# Side-chain replacements in a nanobody against an anti-sigma factor antagonist

The target was an anti-sigma factor antagonist from Nonomuraea.

Target sequence: MNDSALIVGVSEEHGVLVVRLAGDLSWDNMTRWRSWLDTHLATDAKMPVLIDLSALAFLDSSGLASLITAHQRLQRAGVAMAFLHPGAPVTRWLRITGLEAHLPIFDTMDAAIPAVSSPPPPAWPRP

Starting nanobody, numbered sequentially along the chain: DVQLVESGGGSVQAGGSLRLSCAASGKTLDILMMGWFRQAPGKEREGVAAGLVGYDVTYYADSVKGRFTVSLDNAENTVYLQMNSLKPEDTALYYCAASDEYVDLASGSGGWDYWGQGTQVTVSS

Here is the predicted structure of the unmutated complex.
């Protein structure tokens, strides 16, 4: 039995950390993926994060939860995160959960980079 | 390891209102959903209302839509259930629940990872 693997590519483009996912994001790789998130998405760095979903072939409920909780964590820390180019597996889950209108999703890099490069709304008043 | 503590249950007359609270403590950072279930005597535990933590996304059983409102206070890791226009058939033991994953509220109590002890709601005619 061959298990599909998750491939994670990382680059920096215009001051944004771009994380490209390919293959499967599922229960089978969730411990390693969550550990990767904890060590590589440092909220202290304050660099915006863009998750490129265009090559993701499969997503289960565990994989979905990992993306959503990563977004929650960064949002609480004032670090912008967005999702780029979700394919059918991700789009289906967004429709099922009703999250489509509540997550920052973009079709192109040209749209996504400016959107995450703006500061997130403050939790407290600013000067 | 998450602990859930409910409060706010009680007795009211039909047409009345109650507000339930549930505070989560422990390792709460991975919780995706929090919500409410209920179990009347002799019946199966059924989903009532739930929401996604950190988002304005909520789900309701058809029997409570328009009467109950679930809300989440992300800063306090607390979920609320505002119950209005209460009916005698709403009488049940109400449970707070939480899950690390998306669980369809209509699929019953399976898949929810953490549970409170329950708080009684009694609606008299």
């Amino acid at each position: 039995m061959n298990d599909s693997a998750l491939i994670v590519g990382v680059s920096e483009e215009h001051g944004v950390l771009v994380v490209r996912l390919a293959g499967d994001l599922s229960w089978d790789n969730m411990t390693r993926w969550r550990s990767w998130l904890d060590t590589h998405l440092a909220t202290d760095a304050k660099m915006p994060v863009l998750i490129d979903l265009s090559a993701l072939a499969f997503l289960d409920s565990s994989g979905l939860a990992s993306l959503i909780t990563a977004h929650q964590r960064l949002q609480r820390a004032g670090v912008a995160m967005a999702f780029l180019h979700p394919g059918a597996p991700v789009t289906r889950w967004l429709r099922i959960t009703g999250l489509e209108a509540h997550l920052p999703i973009f079709d192109t890099m040209d749209a996504a980079i400016p959107a995450v490069s703006s500061p997130p709304p403050p939790a407290w008043p600013r000067p | 390891d998450v602990q859930l503590v409910e409060s706010g249950g009680g007795s009211v007359q039909a047409g009345g209102s109650l507000r339930l609270s549930c505070a989560a403590s422990g390792k709460t950072l991975d919780i995706l959903m929090m919500g409410w279930f209920r179990q009347a005597p002799g019946k199966e535990r059924e989903g009532v209302a739930a929401g996604l933590v950190g988002y304005d996304v909520t789900y309701y059983a058809d029997s409570v839509k328009g009467r109950f409102t679930v809300s989440l206070d992300n800063a306090e890791n607390t979920v609320y259930l505002q119950m209005n226009s209460l009916k005698p058939e709403d009488t049940a033991l109400y449970y707070c629940a939480a899950s690390d994953e998306y669980v369809d509220l209509a699929s019953g109590s399976g898949g929810w990872d953490y549970w409170g002890q329950g708080t009684q709601v009694t609606v008299s005619s």

Every structure and binding effect described here was predicted by computer, and none was measured.

1. The variant combining binder leucine 52 to aspartate, aspartate 56 to threonine, tyrosine 59 to glutamine and tyrosine 102 to leucine behaved as a severely compromised binder in the predictions. In the starting design, Leu52 lay against target Leu99, and Asp56 made a backbone hydrogen bond with target His102. Tyr59 rested on target Thr97 and hydrogen-bonded to its backbone, while Tyr102 covered target Ile96 and Thr97. The variant could not be placed reliably. Putting a charge beside a leucine and removing two aromatic rings were both plausible causes. The starting design remained the incumbent, the best design so far.

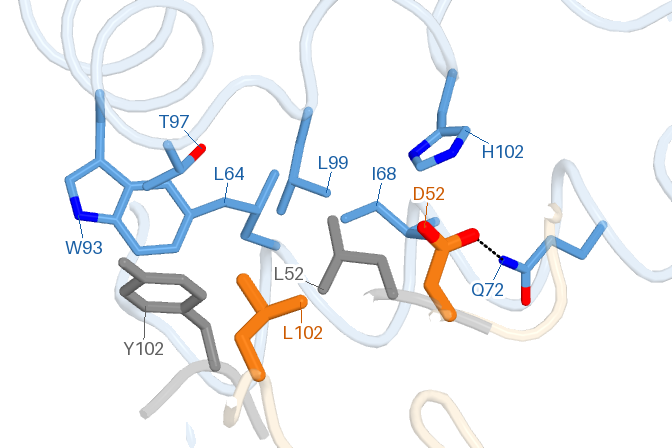
Tyrosine 102 to leucine and leucine 52 to aspartate near target Trp93, Thr97 and Leu99, with old side chains gray, new ones orange and target residues blue. Only one of the repeated predictions is pictured each time, with dashes for its possible hydrogen bonds; the discussion ignores those that don't recur across predictions.

2. Against the target, the isoleucine 31 to leucine form was predicted to perform worse than the incumbent. In CDR1, the first binding loop, Ile31 had only grazed target Gln72, and Leu31 grazed Thr69 as well. These isomers differ in where they branch, but such faint contacts did not explain the loss. The replacement was set aside.

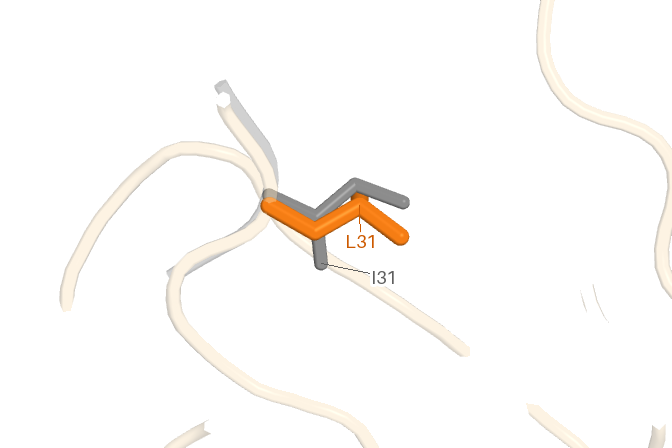
Isoleucine 31 to leucine, with no target residue close enough to be drawn.

3. If isoleucine 31 to leucine, leucine 52 to isoleucine, aspartate 56 to glutamate and serine 99 to alanine were made together, the model suggested, binding would probably be improved. Binder residue 31 shifted its faint contact from target Gln72 to Thr69. Ile52 only brushed target Leu99, Glu56 gave up the backbone hydrogen bond and just skimmed target His102, and binder residue 99 had no lasting contact in either form. These lighter contacts did not account for the gain. Since Leu31 alone had hurt, the benefit presumably came from the other replacements or from the combination. All four passed into the new incumbent.

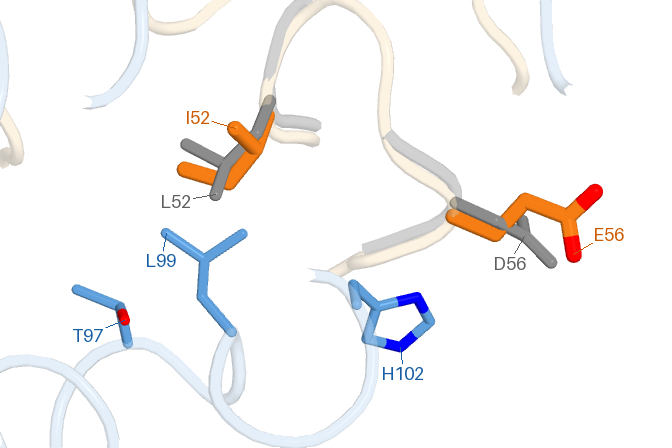
Leucine 52 to isoleucine and aspartate 56 to glutamate near target Thr97, Leu99 and His102.

4. The tyrosine 102 to tryptophan variant behaved, in the model, as a binder equivalent to the incumbent. The incumbent's Tyr102, in CDR3, sat against target Trp93, Ile96 and Thr97. Tryptophan kept the last two, and elsewhere binder Ile52 settled against target Leu99. This largely nonpolar patch seemed to accept either ring, and the incumbent kept its tyrosine.

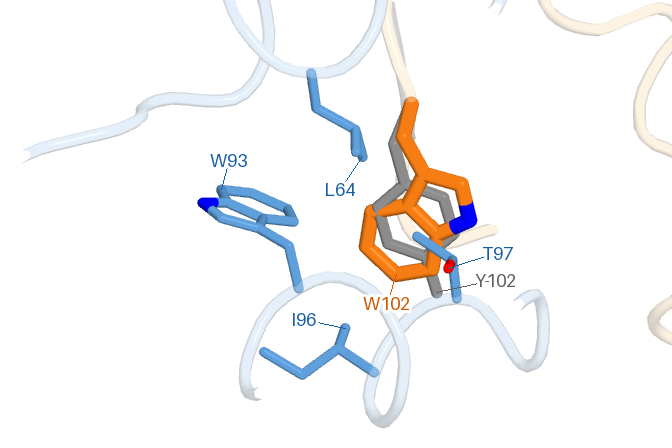
Tyrosine 102 to tryptophan beside target Trp93, Ile96 and Thr97.

5. The aspartate 100 to leucine form was computed to perform better against the target than the incumbent. Both side chains made only glancing contact with target Ala65, so no new interaction explained the gain. One possibility was that leucine cost less to shield from water near a nonpolar surface than a charged carboxylate did. Leu100 was carried forward.

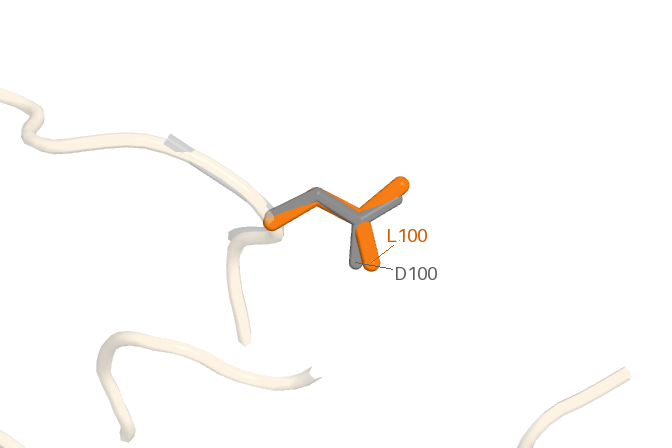
Aspartate 100 to leucine, with no target residue near enough to appear.

6. With leucine 32 to isoleucine, glycine 54 to arginine, glutamate 101 to histidine and tyrosine 102 to leucine, predicted binding was severely compromised. In the incumbent, Leu32 leaned on target Ala65 and Ile68, Gly54 skimmed Gln72, Glu101 hydrogen-bonded to Ser61 and Ser62, and Tyr102 covered Ile96 and Thr97. No trustworthy complex emerged. Losing a carboxylate well suited to serine hydroxyls, losing the ring at binder position 102 or crowding the glycine's site could each have contributed. None of the replacements was kept.

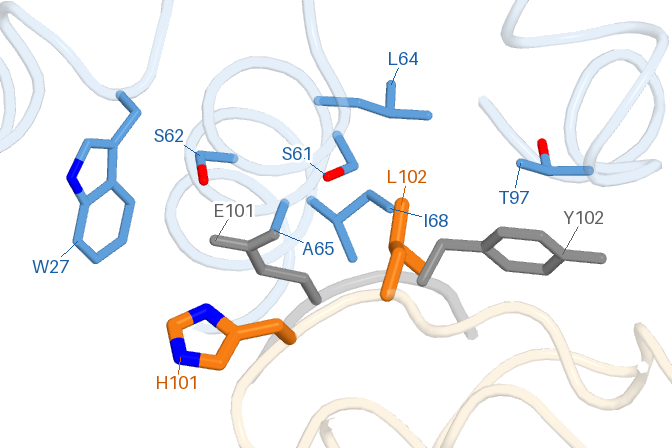
Tyrosine 102 to leucine and glutamate 101 to histidine near target Ser61, Ser62 and Thr97.

7. The variant with leucine 32 to isoleucine, tyrosine 102 to tryptophan, serine 109 to proline and glycine 110 to lysine behaved as an improved binder in the calculations. Ile32 preserved the contacts with target Ala65 and Ile68, Trp102 reached target Trp93 as well as Ile96 and Thr97, and Ile52 nestled against target Leu99. The gain came despite losing binder Asp30's salt bridge to target Arg34 and binder Tyr55's hydrogen bond to the backbone of target Ile68. Positions 109 and 110 made no persistent target contact before or after, although adding proline and removing glycine might have stiffened CDR3. Tryptophan alone had been neutral earlier, and no single replacement could be credited. All four entered the incumbent.

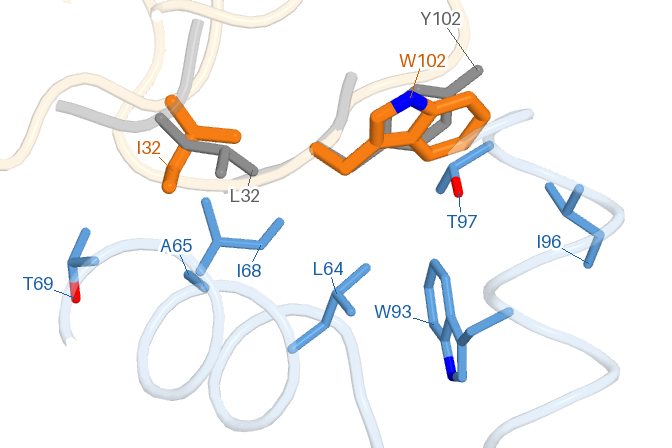
Tyrosine 102 to tryptophan and leucine 32 to isoleucine near target Ala65, Ile68, Trp93, Ile96 and Thr97.

8. Against the target, the glutamate 56 to aspartate form was modelled as performing on a par with the incumbent. Either acid only brushed target His102, so side-chain length apparently mattered little at this edge of the interface. Glu56 stayed.

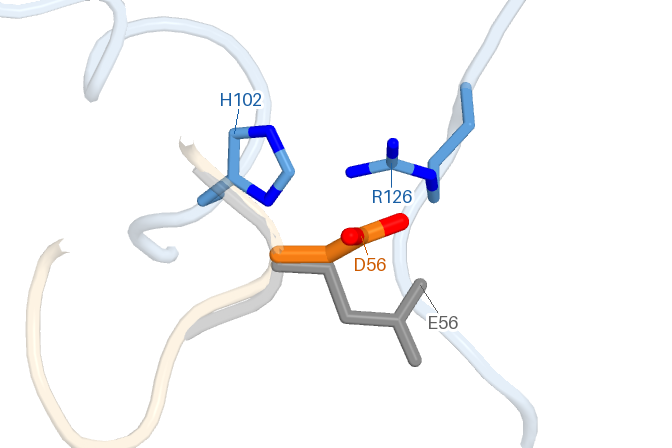
Glutamate 56 to aspartate near target His102 and Arg126.

9. If valine 57 to tyrosine were made, the prediction indicated, binding would probably be severely compromised. Val57, in CDR2, fitted against Gly98 and His102 in a target loop, whereas the tyrosine variant had no dependable placement. A neighbouring glycine lets a side chain approach the backbone closely, and the large ring probably lacked room there. Valine was retained.

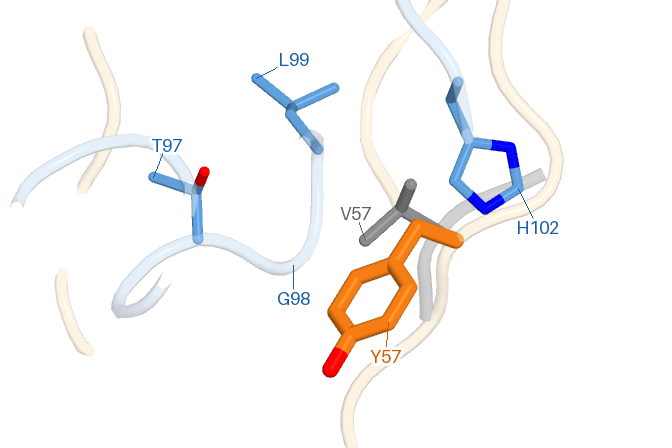
Valine 57 to tyrosine, laid onto the incumbent's pose, near target Gly98 and His102.

10. The isoleucine 32 to valine variant behaved computationally as a binder equivalent to the incumbent. One carbon smaller, valine still met target Ala65 but no longer reached Ile68. That second contact appeared dispensable, and the incumbent went on with Ile32.

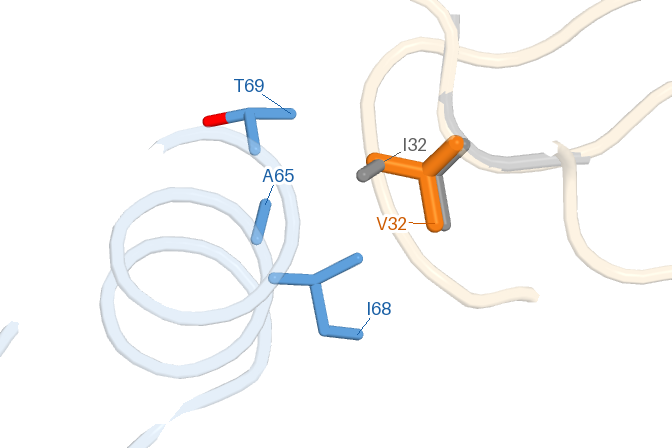
Isoleucine 32 to valine beside target Ala65, Ile68 and Thr69.

11. The form carrying leucine 31 to arginine, isoleucine 32 to glutamine, tyrosine 55 to histidine and tyrosine 59 to isoleucine was predicted to perform far worse than the incumbent. Leu31 had no stable target contact, but Tyr55 lay among target Ile68, His71, Gln72, Leu99, His102 and Leu103 and hydrogen-bonded to His71. Ile32 and Tyr59 held target Ala65, Ile68 and Thr97 between them. The model found no convincing pose, perhaps because residues 32 and 55 had become more polar and residue 59 had lost its hydroxyl. The incumbent stood.

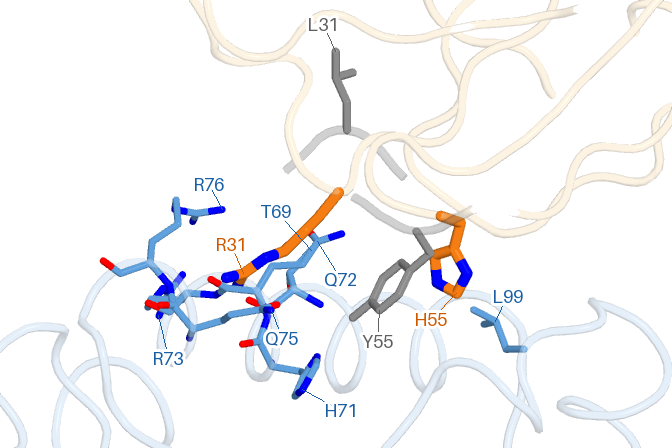
Tyrosine 55 to histidine and leucine 31 to arginine, laid onto the incumbent's pose, near target His71, Gln72 and Leu99.

12. Were isoleucine 32 to leucine, glutamate 56 to aspartate, glutamate 101 to serine and tryptophan 102 to tyrosine made together, binding would be expected to suffer. Binder residues 32, 56 and 102 kept their partners. Ser101 still touched target Ser61, but the hydrogen bonds to Ser61 and Ser62 were gone. Binder Asp30 regained its salt bridge, and Tyr55 regained its bond to the target backbone while losing contact with target His102. The short serine was the likeliest cause of the decline, though it was not tested alone. The variant was dropped.

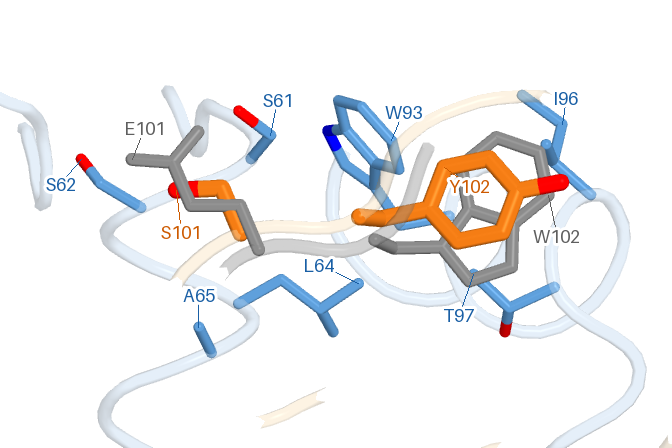
Tryptophan 102 to tyrosine and glutamate 101 to serine near target Ser61, Ser62, Trp93 and Ile96.

13. The variant joining leucine 31 to histidine, isoleucine 52 to glutamine, tyrosine 59 to glutamine and glutamate 101 to glycine behaved as a badly compromised binder in the model. Apart from Leu31, each replaced residue had held the target: Ile52 at Leu99, Tyr59 at Thr97, and Glu101 at the two serines. The variant's placement was unreliable, plausibly because nonpolar packing and hydrogen bonds were removed together. The incumbent was unchanged.

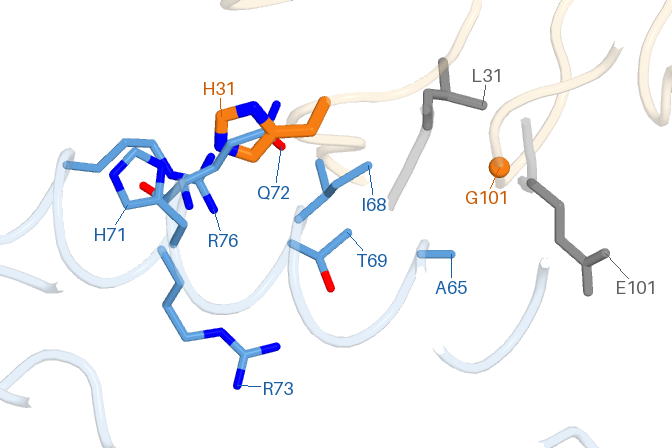
Glutamate 101 to glycine and leucine 31 to histidine, laid onto the incumbent's pose, near target Ala65, Ile68, Thr69 and Gln72.

14. Against the target, the form with glycine 54 to histidine, tyrosine 55 to glutamine, tyrosine 59 to leucine and tryptophan 102 to histidine performed far worse than the incumbent in the predictions. It added bulk beside target Gln72 and replaced the rings that had met target His71, Thr97 and Trp93. No credible binding arrangement remained. The smaller side chains probably could not cover the same surface, but their effects could not be separated, and none was adopted.

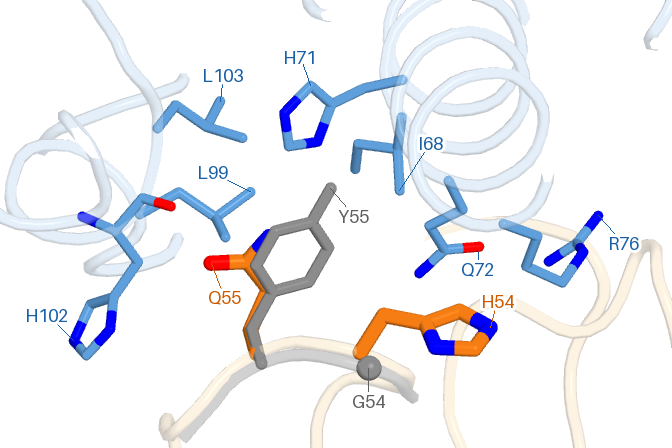
Tyrosine 55 to glutamine and glycine 54 to histidine, laid onto the incumbent's pose, near target Ile68, His71, Gln72 and Leu103.

15. If tryptophan 102 to alanine were made, modelled binding would be severely compromised. The indole ring had spanned target Trp93, Ile96 and Thr97, and with only a methyl group left, the nanobody could not be positioned with confidence. Since tyrosine had been tolerated, this single replacement suggested a need for a large side chain rather than for tryptophan in particular. Trp102 stayed.

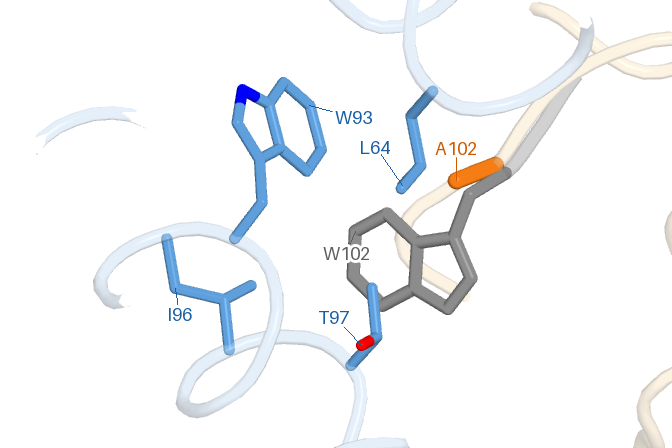
Tryptophan 102 to alanine, laid onto the incumbent's pose, beside target Trp93, Ile96 and Thr97.

The best design overall was variant 7, which also carried the replacements from variants 3 and 5. It was predicted to bind far better than the start, with a confidently modelled interface.

Final nanobody: DVQLVESGGGSVQAGGSLRLSCAASGKTLDLIMMGWFRQAPGKEREGVAAGIVGYEVTYYADSVKGRFTVSLDNAENTVYLQMNSLKPEDTALYYCAAALEWVDLASGPKGWDYWGQGTQVTVSS

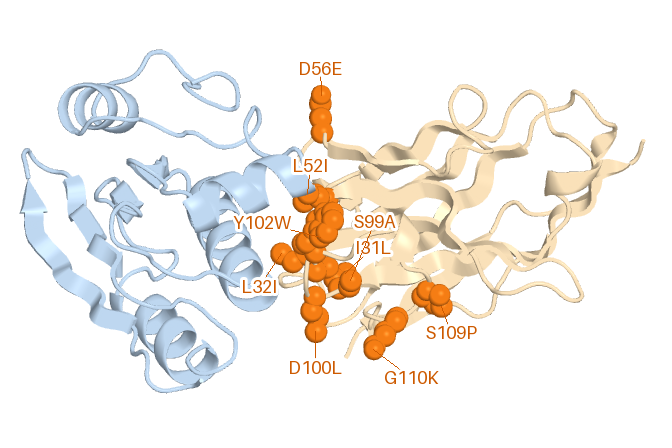
The whole final complex, with the target pale blue, the binder pale orange and side chains that differ from the start as orange spheres.

The predictions favored a large aromatic side chain at binder position 102, against target Trp93, Ile96 and Thr97, and a compact one at 57, against target Gly98 and His102. Single replacements supported both preferences. They also favored aliphatic side chains at binder 32 and 52, facing target Ala65 and Leu99, and leucine over aspartate at 100. On evidence from combined replacements only, they favored keeping binder Tyr55 beside target His71 and its nonpolar neighbours, Tyr59 at target Thr97, and Glu101 at target Ser61 and Ser62. Binder Val53 contributed a backbone hydrogen bond to target Gln72 but was never varied. Either acid served at binder 56, and the salt bridge to target Arg34 appeared expendable. The changes to avoid were shrinking binder 102 to alanine, putting a bulky ring at 57 and, less certainly, enlarging Gly54, making the nonpolar contacts polar or removing the hydrogen-bonding groups at 59 and 101.